The target was a putative ATP-dependent zinc protease domain-containing protein from a Candidatus Woesearchaeota archaeon.

Target sequence: MEKDTTVVGFYEDISIQGKIIRAKIDTGASTSSISAVLANSLETGPVVKRTTVVNSHGSAVRPVIKLEVEIAGKKITASFNIAIRQHLRYPILIGKNILRKGFIVDPKKRLKKSKENTIRNTEELNNSI

Starting minibinder sequence: QDDDDNYAYIDENGKEVKVDLRKILKKLEVIEKNDKFLKEPIKETKKIIKIFKKSVSSSSSSSSSESKSILKEIVALFNIFLKMAYSLSLLKQ

Predicted structure:
Amino acid sequence: MEKDTTVVGFYEDISIQGKIIRAKIDTGASTSSISAVLANSLETGPVVKRTTVVNSHGSAVRPVIKLEVEIAGKKITASFNIAIRQHLRYPILIGKNILRKGFIVDPKKRLKKSKENTIRNTEELNNSI
Amino acid sequence: QDDDDNYAYIDENGKEVKVDLRKILKKLEVIEKNDKFLKEPIKETKKIIKIFKKSVSSSSSSSSSESKSILKEIVALFNIFLKMAYSLSLLKQ
């Protein structure tokens, strides 16, 4: 029996510094990432890790920041690599570095609809080039 | 070539941001030469800039929403590299 387990769906509206951001949950990603535009808009402090990041698409060297986020009611501090993202709807990808902090993914969990986020999911999948 | 390195986008506040990619590339090269930890992330970013410029040249529309989104990400990442290079200089004293 797992203790203090928090259930997330494939998407979660997370809180960062008073902003609500829709994040994609990806059990196939070893690390979490954030779009450069979103990262640049945040108060991240002057100290940022400089590291090599390996993800499901290969190996890349990216700058890394630490952020405090609230996911499904649980506050955590975790590392996010900064990437040029390809999807406008999901500036944040939550990977295993976060999910192992007491999260379980339930594909049946659904978010309450948001006009901006819900309307564009199909187009983003089609435009994943 | 006078130059096809000048772009613009509208930010979240409605403000026009003019972007000189040649100037950005020059500054990235300075950081790249002087910061071993940022060297490889900057090389990757320079590749992304080249791909962006080619895609805009091939398309007859340099103002598409996809092009502007990628341009915003490039500028944001450049600004992050500037911040990191400044912080590293202070930490390396």
């Amino acid at each position: 029996m797992e203790k203090d387990t928090t259930v997330v769906g494939f998407y979660e509206d997370i809180s960062i510094q008073g902003k609500i951001i829709r994040a994609k949950i990806d059990t196939g990603a070893s690390t979490s990432s954030i779009s450069a535009v979103l990262a640049n808009s945040l108060e991240t402090g002057p100290v940022v890790k400089r590291t090599t990041v390996v993800n499901s698409h290969g190996s890349a060297v990216r700058p890394v920041i630490k952020l405090e986020v609230e996911i499904a009611g649980k506050k955590i501090t975790a590392s996010f690599n900064i990437a040029i993202r390809q999807h406008l709807r999901y500036p944040i990808l939550i990977g295993k570095n976060i999910l192992r902090k007491g999260f379980i993914v339930d594909p049946k969990k659904r978010l309450k609809k948001s006009k901006e986020n819900t309307i564009r999911n199909t187009e983003e999948l089609n435009n994943s080039i | 070539q006078d130059d096809d390195d000048n772009y613009a986008y509208i930010d979240e506040n409605g403000k026009e941001v003019k972007v000189d990619l040649r100037k950005i590339l020059k500054k990235l090269e300075v950081i790249e030469k002087n910061d071993k930890f940022l060297k490889e992330p900057i090389k990757e970013t320079k590749k992304i800039i080249k791909i962006f410029k080619k895609s805009v040249s091939s398309s007859s529309s340099s103002s598409s929403s996809e092009s502007k989104s990628i341009l915003k990400e490039i500028v944001a990442l450049f600004n992050i590299f500037l911040k990191m290079a400044y912080s590293l200089s202070l930490l390396k004293q």

All structures and binding effects here are a model's educated guesses, not measurements.

The first design combined E73L and L88T in the binder's third helix. E73 had hydrogen-bonded to target S35 and the backbone of A36, V37 and R85, while binder L88 had no consistent contact. With both introduced, the predicted verdict was a large impairment. The binder shifted, L73 lay against target R85 and Q86, and T88 stayed unengaged. Leucine's inability to form those hydrogen bonds was the likely cause, although the mutations were not separated.

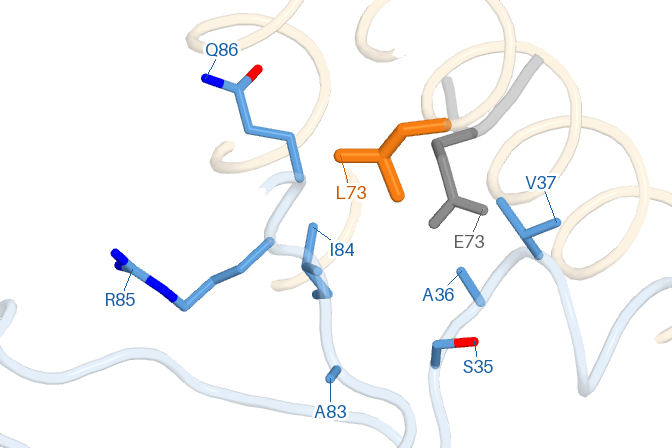
E73L near target S35, A36, V37 and R85, with the old side chain in gray, the new one in orange and target residues in blue. Only one of the repeated predictions is pictured each time, with dashes for its possible hydrogen bonds; the discussion ignores those that don't recur across predictions.

L77W enlarged a third-helix leucine that rested on target I84. This variant's predicted binding underperformed the parent sequence, still the starting design. Tryptophan also reached target A36, P63, I82 and A83, but the binder moved and E73 lost its hydrogen bonds to the A36 and V37 backbone. The rigid ring probably gained contact at the expense of that polar anchor.

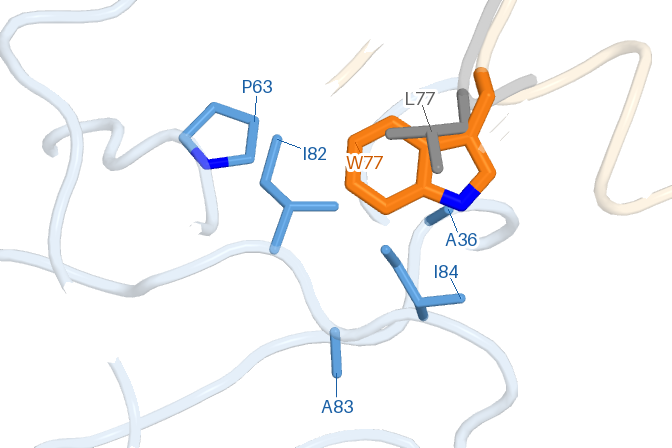
L77W among target A36, P63, I82, A83 and I84.

A76M lengthened the neighboring alanine, which sat against target A36, V37 and N40. Per the model, binding moved sharply downward. The binder could no longer be placed reliably, so its new contacts were unknown. Methionine may have been too large for a spot where the helix approached the target closely.

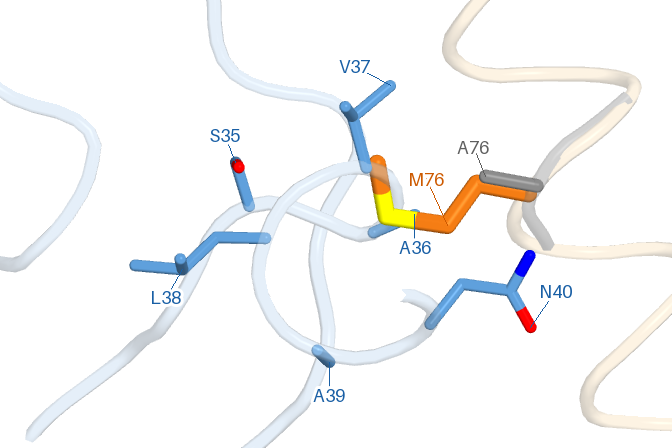
A76M, laid onto the earlier design's pose, beside target A36, V37 and N40.

N79K replaced a third-helix asparagine that only grazed target N40. Once it was made, the predicted interaction was strengthened, and this design became the parent sequence. Lysine settled against N40, although binder F37 lost contact with target R50. The longer side chain presumably bridged a gap that asparagine could hardly span.

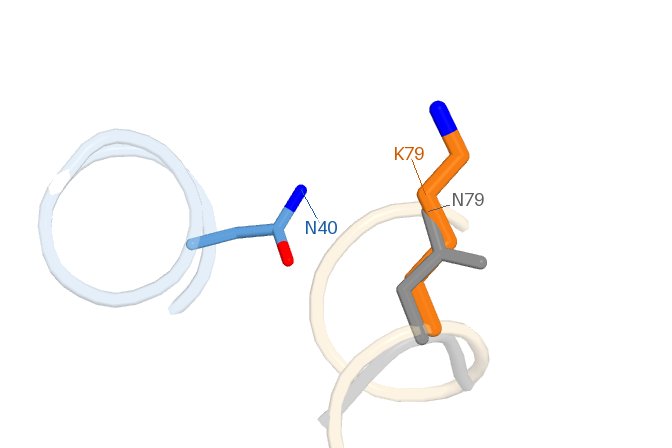
N79K beside target N40.

M84Q changed a third-helix methionine that touched target V47 and P63. Predicted binding improved, and the mutation joined N79K in the parent sequence. Glutamine lay against target P46 and V47 and hydrogen-bonded to the V47 backbone, while binder F37 also gained contact with V47. An amide of similar length to methionine probably suited this loop because it could pair with exposed backbone.

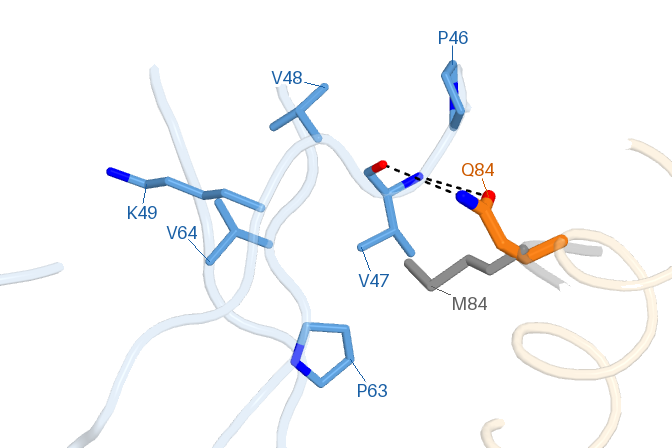
M84Q near target P46, V47 and P63.

E73F put an aromatic ring in place of the glutamate bonded to target S35 and the nearby backbone. The variant showed much poorer predicted binding. Phenylalanine touched target A36 and the stretch from A83 to Q86 but made no hydrogen bonds. Nonpolar contact apparently could not replace the carboxylate's network.

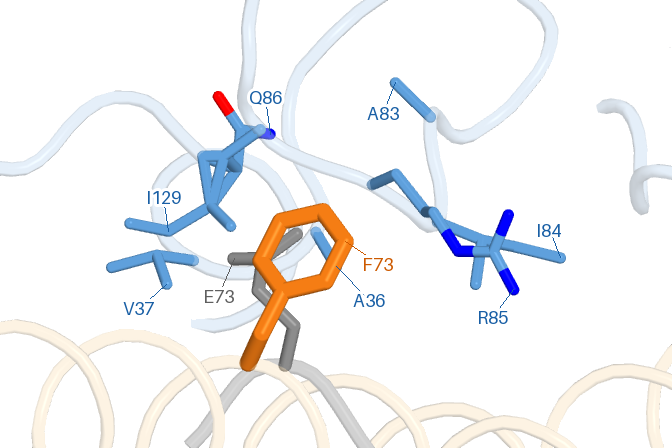
E73F near target A36, V37, I84, R85 and Q86.

F81V shrank a third-helix phenylalanine that leaned on target P63. With it introduced, the modelled verdict was severe impairment, and no dependable binding position emerged. Aromatic rings stack well on proline, and valine may have been too short to reach it. Valine also favors helices less and might have unsettled the binder itself.

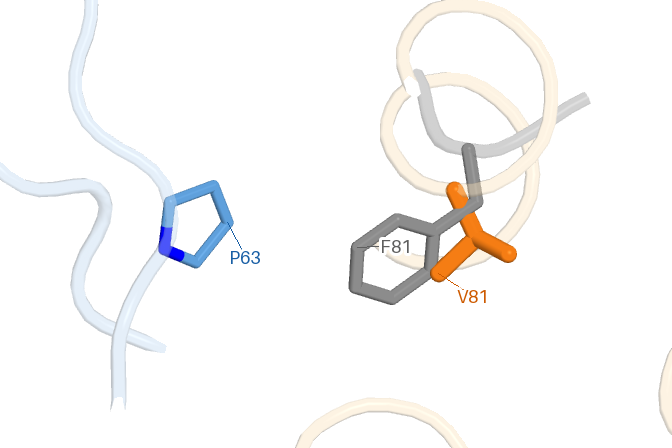
F81V beside target P63.

P41W and E44W came together in the binder's second helix, where P41 had touched target R50, V61 and P63, and E44 had touched A60. The variant's predicted binding fell far short of the parent sequence. W41 spread across target V47, K49 and V61 to P63, and W44 met R62, P63 and I84. However, binder E40 left target V61, and E73 lost its hydrogen bond to the R85 backbone. The added bulk plausibly disturbed the fit, though neither tryptophan could be blamed individually.

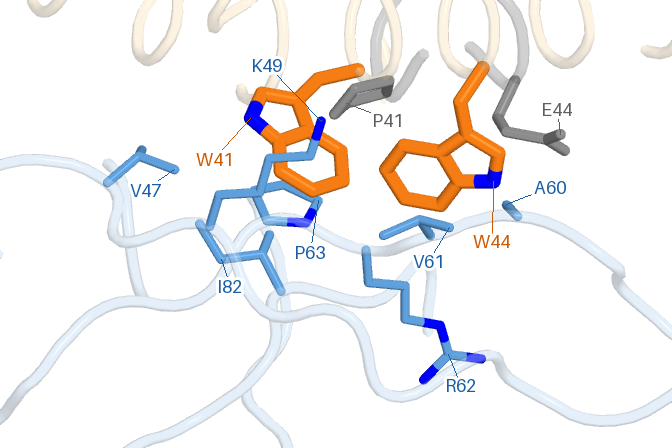
P41W and E44W near target V47, K49, A60, V61, R62 and P63.

The next design paired E66Y, at a third-helix position without a lasting contact, with E73L, at the glutamate bonded to target S35 and the nearby backbone. Per the model, binding dropped steeply. The binder shifted, Y66 just brushed target S128, and L73 only skimmed A36, V37, I84 and Q86. Y66 may have contributed, but losing E73's hydrogen bonds was again the likelier explanation.

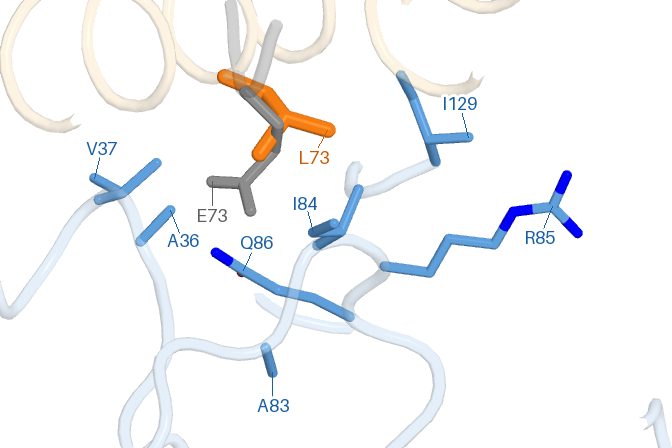
E73L near target A36, V37, I84, R85 and Q86.

K83R exchanged a third-helix lysine that lightly touched target T44. Once it was made, the predicted interaction was preserved, and the parent sequence stayed. Arginine hydrogen-bonded to target N40, but a bond at the interface's edge may have added little, since water competes for such partners.

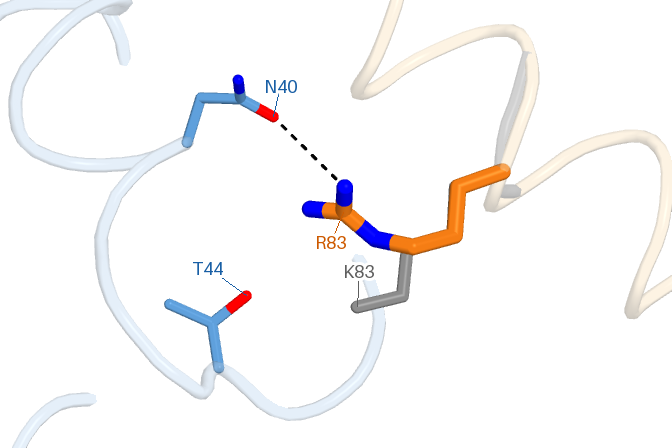
K83R near target N40 and T44.

E66D shortened the binder glutamate that had no regular target partner. Predicted binding remained comparable, and the mutation was set aside. Aspartate kept the charge and made only glancing contact with target Q86, so probably little was at stake.

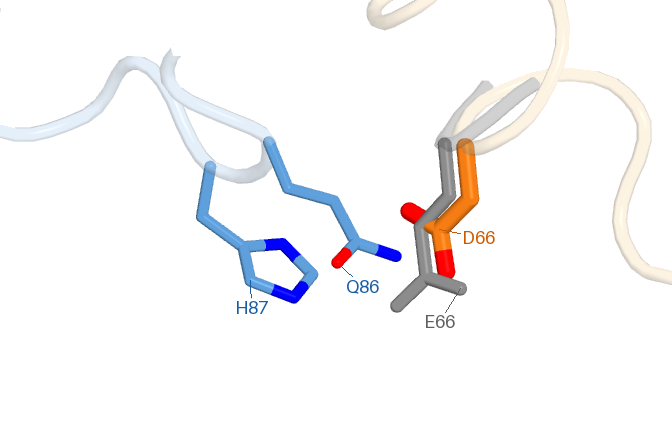
E66D near target Q86 and H87.

F37L and L77M were then combined. Second-helix F37 had rested on target V47, V48 and K49, and L77 on I84. The variant showed better predicted binding and became the parent sequence, retaining N79K and M84Q. L37 kept V47 and K49, while M77 reached target A36, P63, I82, A83 and I84. Binder T45 and I74 also gained contact with I84.

Methionine touched the same residues as tryptophan had, but E73 kept its hydrogen bonds. A slim, flexible chain may have filled this largely nonpolar patch without displacing the helix, although the gain could not be divided between the two mutations.

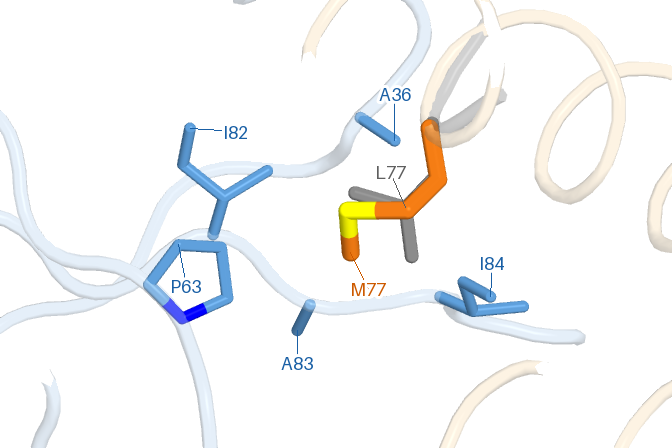
L77M among target A36, P63, I82, A83 and I84.

E44D and K83R were tried on this parent sequence, in which E44 touched target A60 and K83 hydrogen-bonded to the target's T44 backbone. With both introduced, the predicted verdict was essentially no change, and neither was kept. D44 held A60 and added a hydrogen bond to the V61 backbone, while R83 bonded to target N40 instead of T44. Both preserved charge and probably offered near-equivalent interactions.

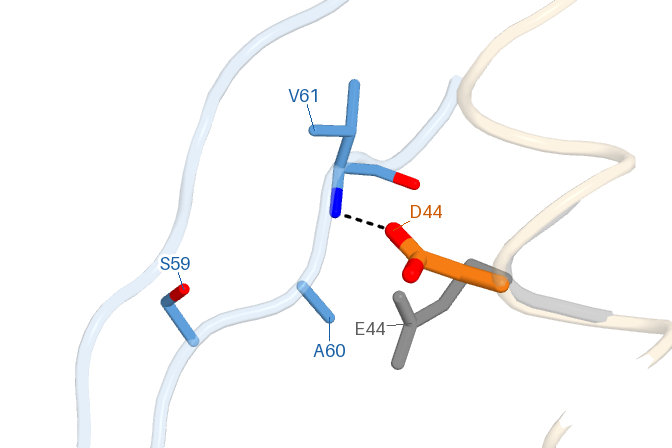
E44D near target S59, A60 and V61.

K83R alone again replaced the lysine bonded to the target's T44 backbone. This variant's predicted binding paralleled the parent sequence. Arginine only grazed target N40 and T44, suggesting that no particular hydrogen bond from this position was essential.

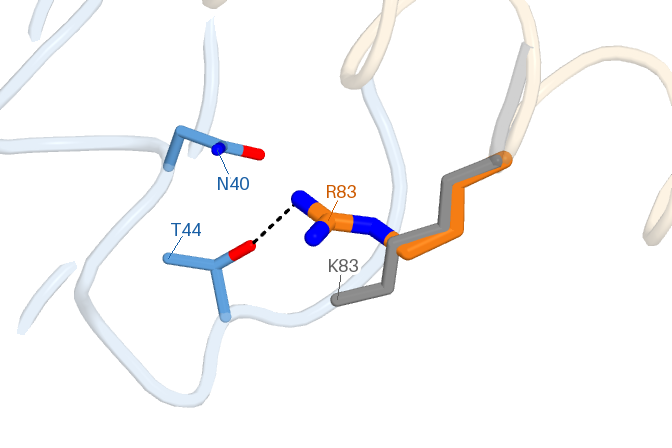
K83R beside target N40 and T44.

E44D alone shortened the glutamate lying on target A60. Per the model, binding moved neither up nor down appreciably. Aspartate again kept A60 and bonded to the V61 backbone. The contacts did not explain why that extra bond brought no benefit.

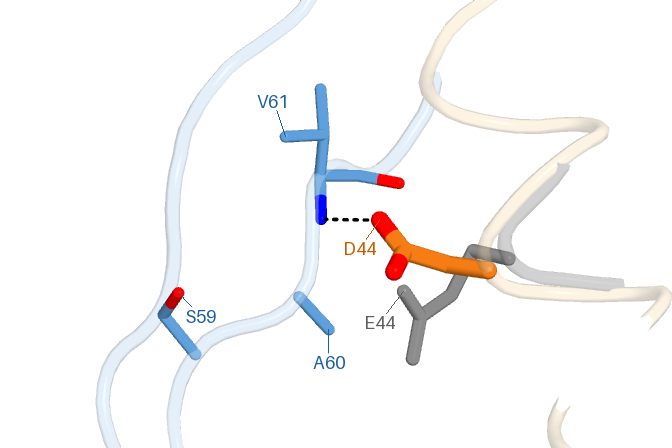
E44D beside target S59, A60 and V61.

A76G and K83R together altered the alanine against target A36, V37 and N40 and the lysine bonded to T44. Once they were made, the predicted interaction stayed about level with the parent sequence. Glycine kept only faint contact with A36 and N40, while arginine hydrogen-bonded to T44 and the backbone of N40 and L42. Position 76 seemed to tolerate shrinking better than growth, though arginine could have masked a loss.

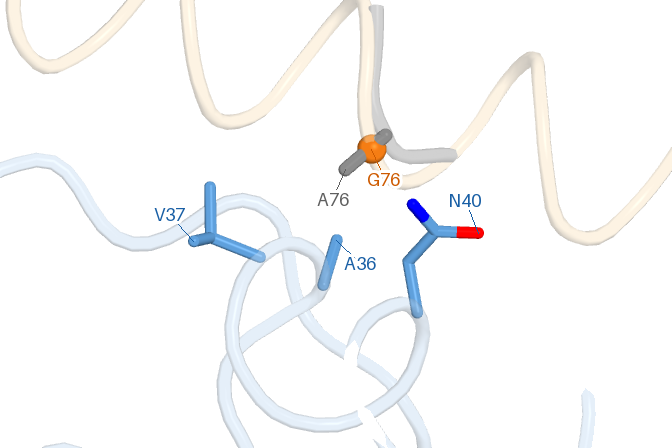
A76G near target A36, V37 and N40.

E73K reversed the charge of the glutamate bonded to target S35 and the backbone of A36, V37 and R85. Predicted binding deteriorated. Lysine retained only a contact with target I84, and binder T45 and I74 lost theirs with that residue. The site probably needed a hydrogen-bond acceptor, which lysine, like leucine and phenylalanine, could not supply.

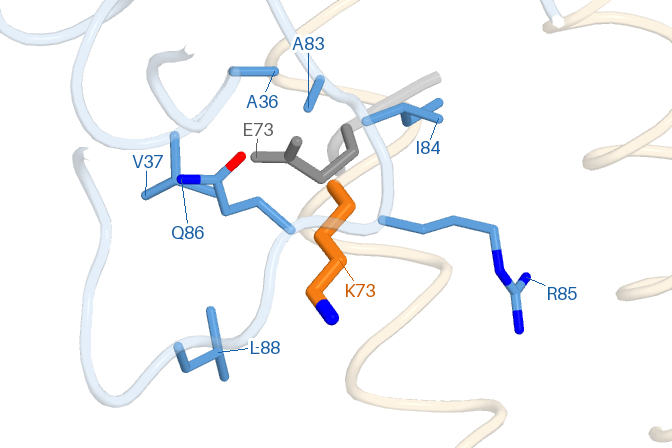
E73K near target A36, V37, I84 and R85.

I70L reshaped a third-helix isoleucine touching target I84 and Q86. The variant showed virtually unchanged predicted binding and was not kept. Leucine held Q86 but lost I84, suggesting that this particular contact mattered little.

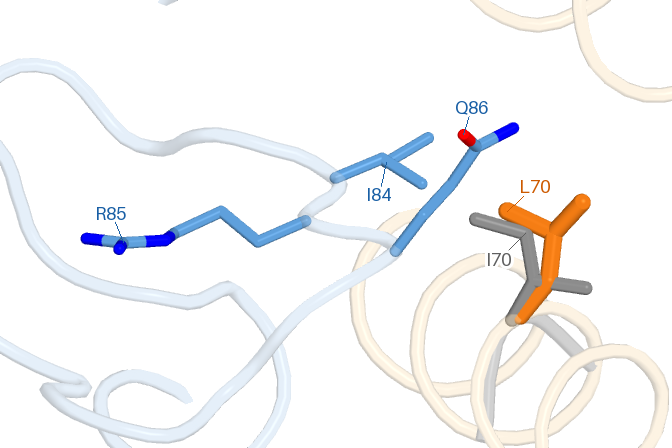
I70L near target I84, R85 and Q86.

The best design overall carried F37L, L77M, N79K and M84Q. Its modelled interface was confident, and it was predicted to bind far better than the starting design.

Final sequence: QDDDDNYAYIDENGKEVKVDLRKILKKLEVIEKNDKLLKEPIKETKKIIKIFKKSVSSSSSSSSSESKSILKEIVAMFKIFLKQAYSLSLLKQ

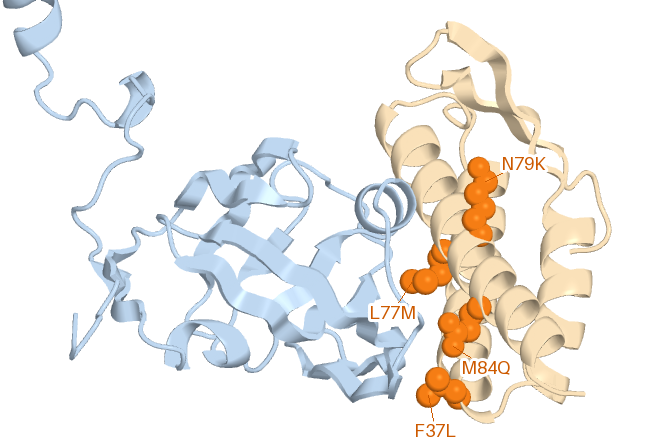
The final complex, with the target in pale blue, the binder in pale orange and side chains that differ from the start as orange spheres.

For this target, the predictions favored an interface centered on the binder's third helix. It needed glutamate at 73 to hydrogen-bond with target S35 and the backbone of A36, V37 and R85, a small residue at 76, and phenylalanine at 81 against target P63. Lysine at 79 reached target N40, and glutamine at 84 paired with the V47 backbone. Flexible methionine at 77, tested together with leucine at 37, suited the patch around target P63, I82 and I84. Conservative exchanges at binder positions 44, 66, 70 and 83 made little predicted difference.

The predictions argued against nonpolar or positive residues at 73, a long side chain at 76, valine at 81, and tryptophan at 77 or at 41 and 44 together. Extra contact was not favored when it cost E73 its hydrogen bonds.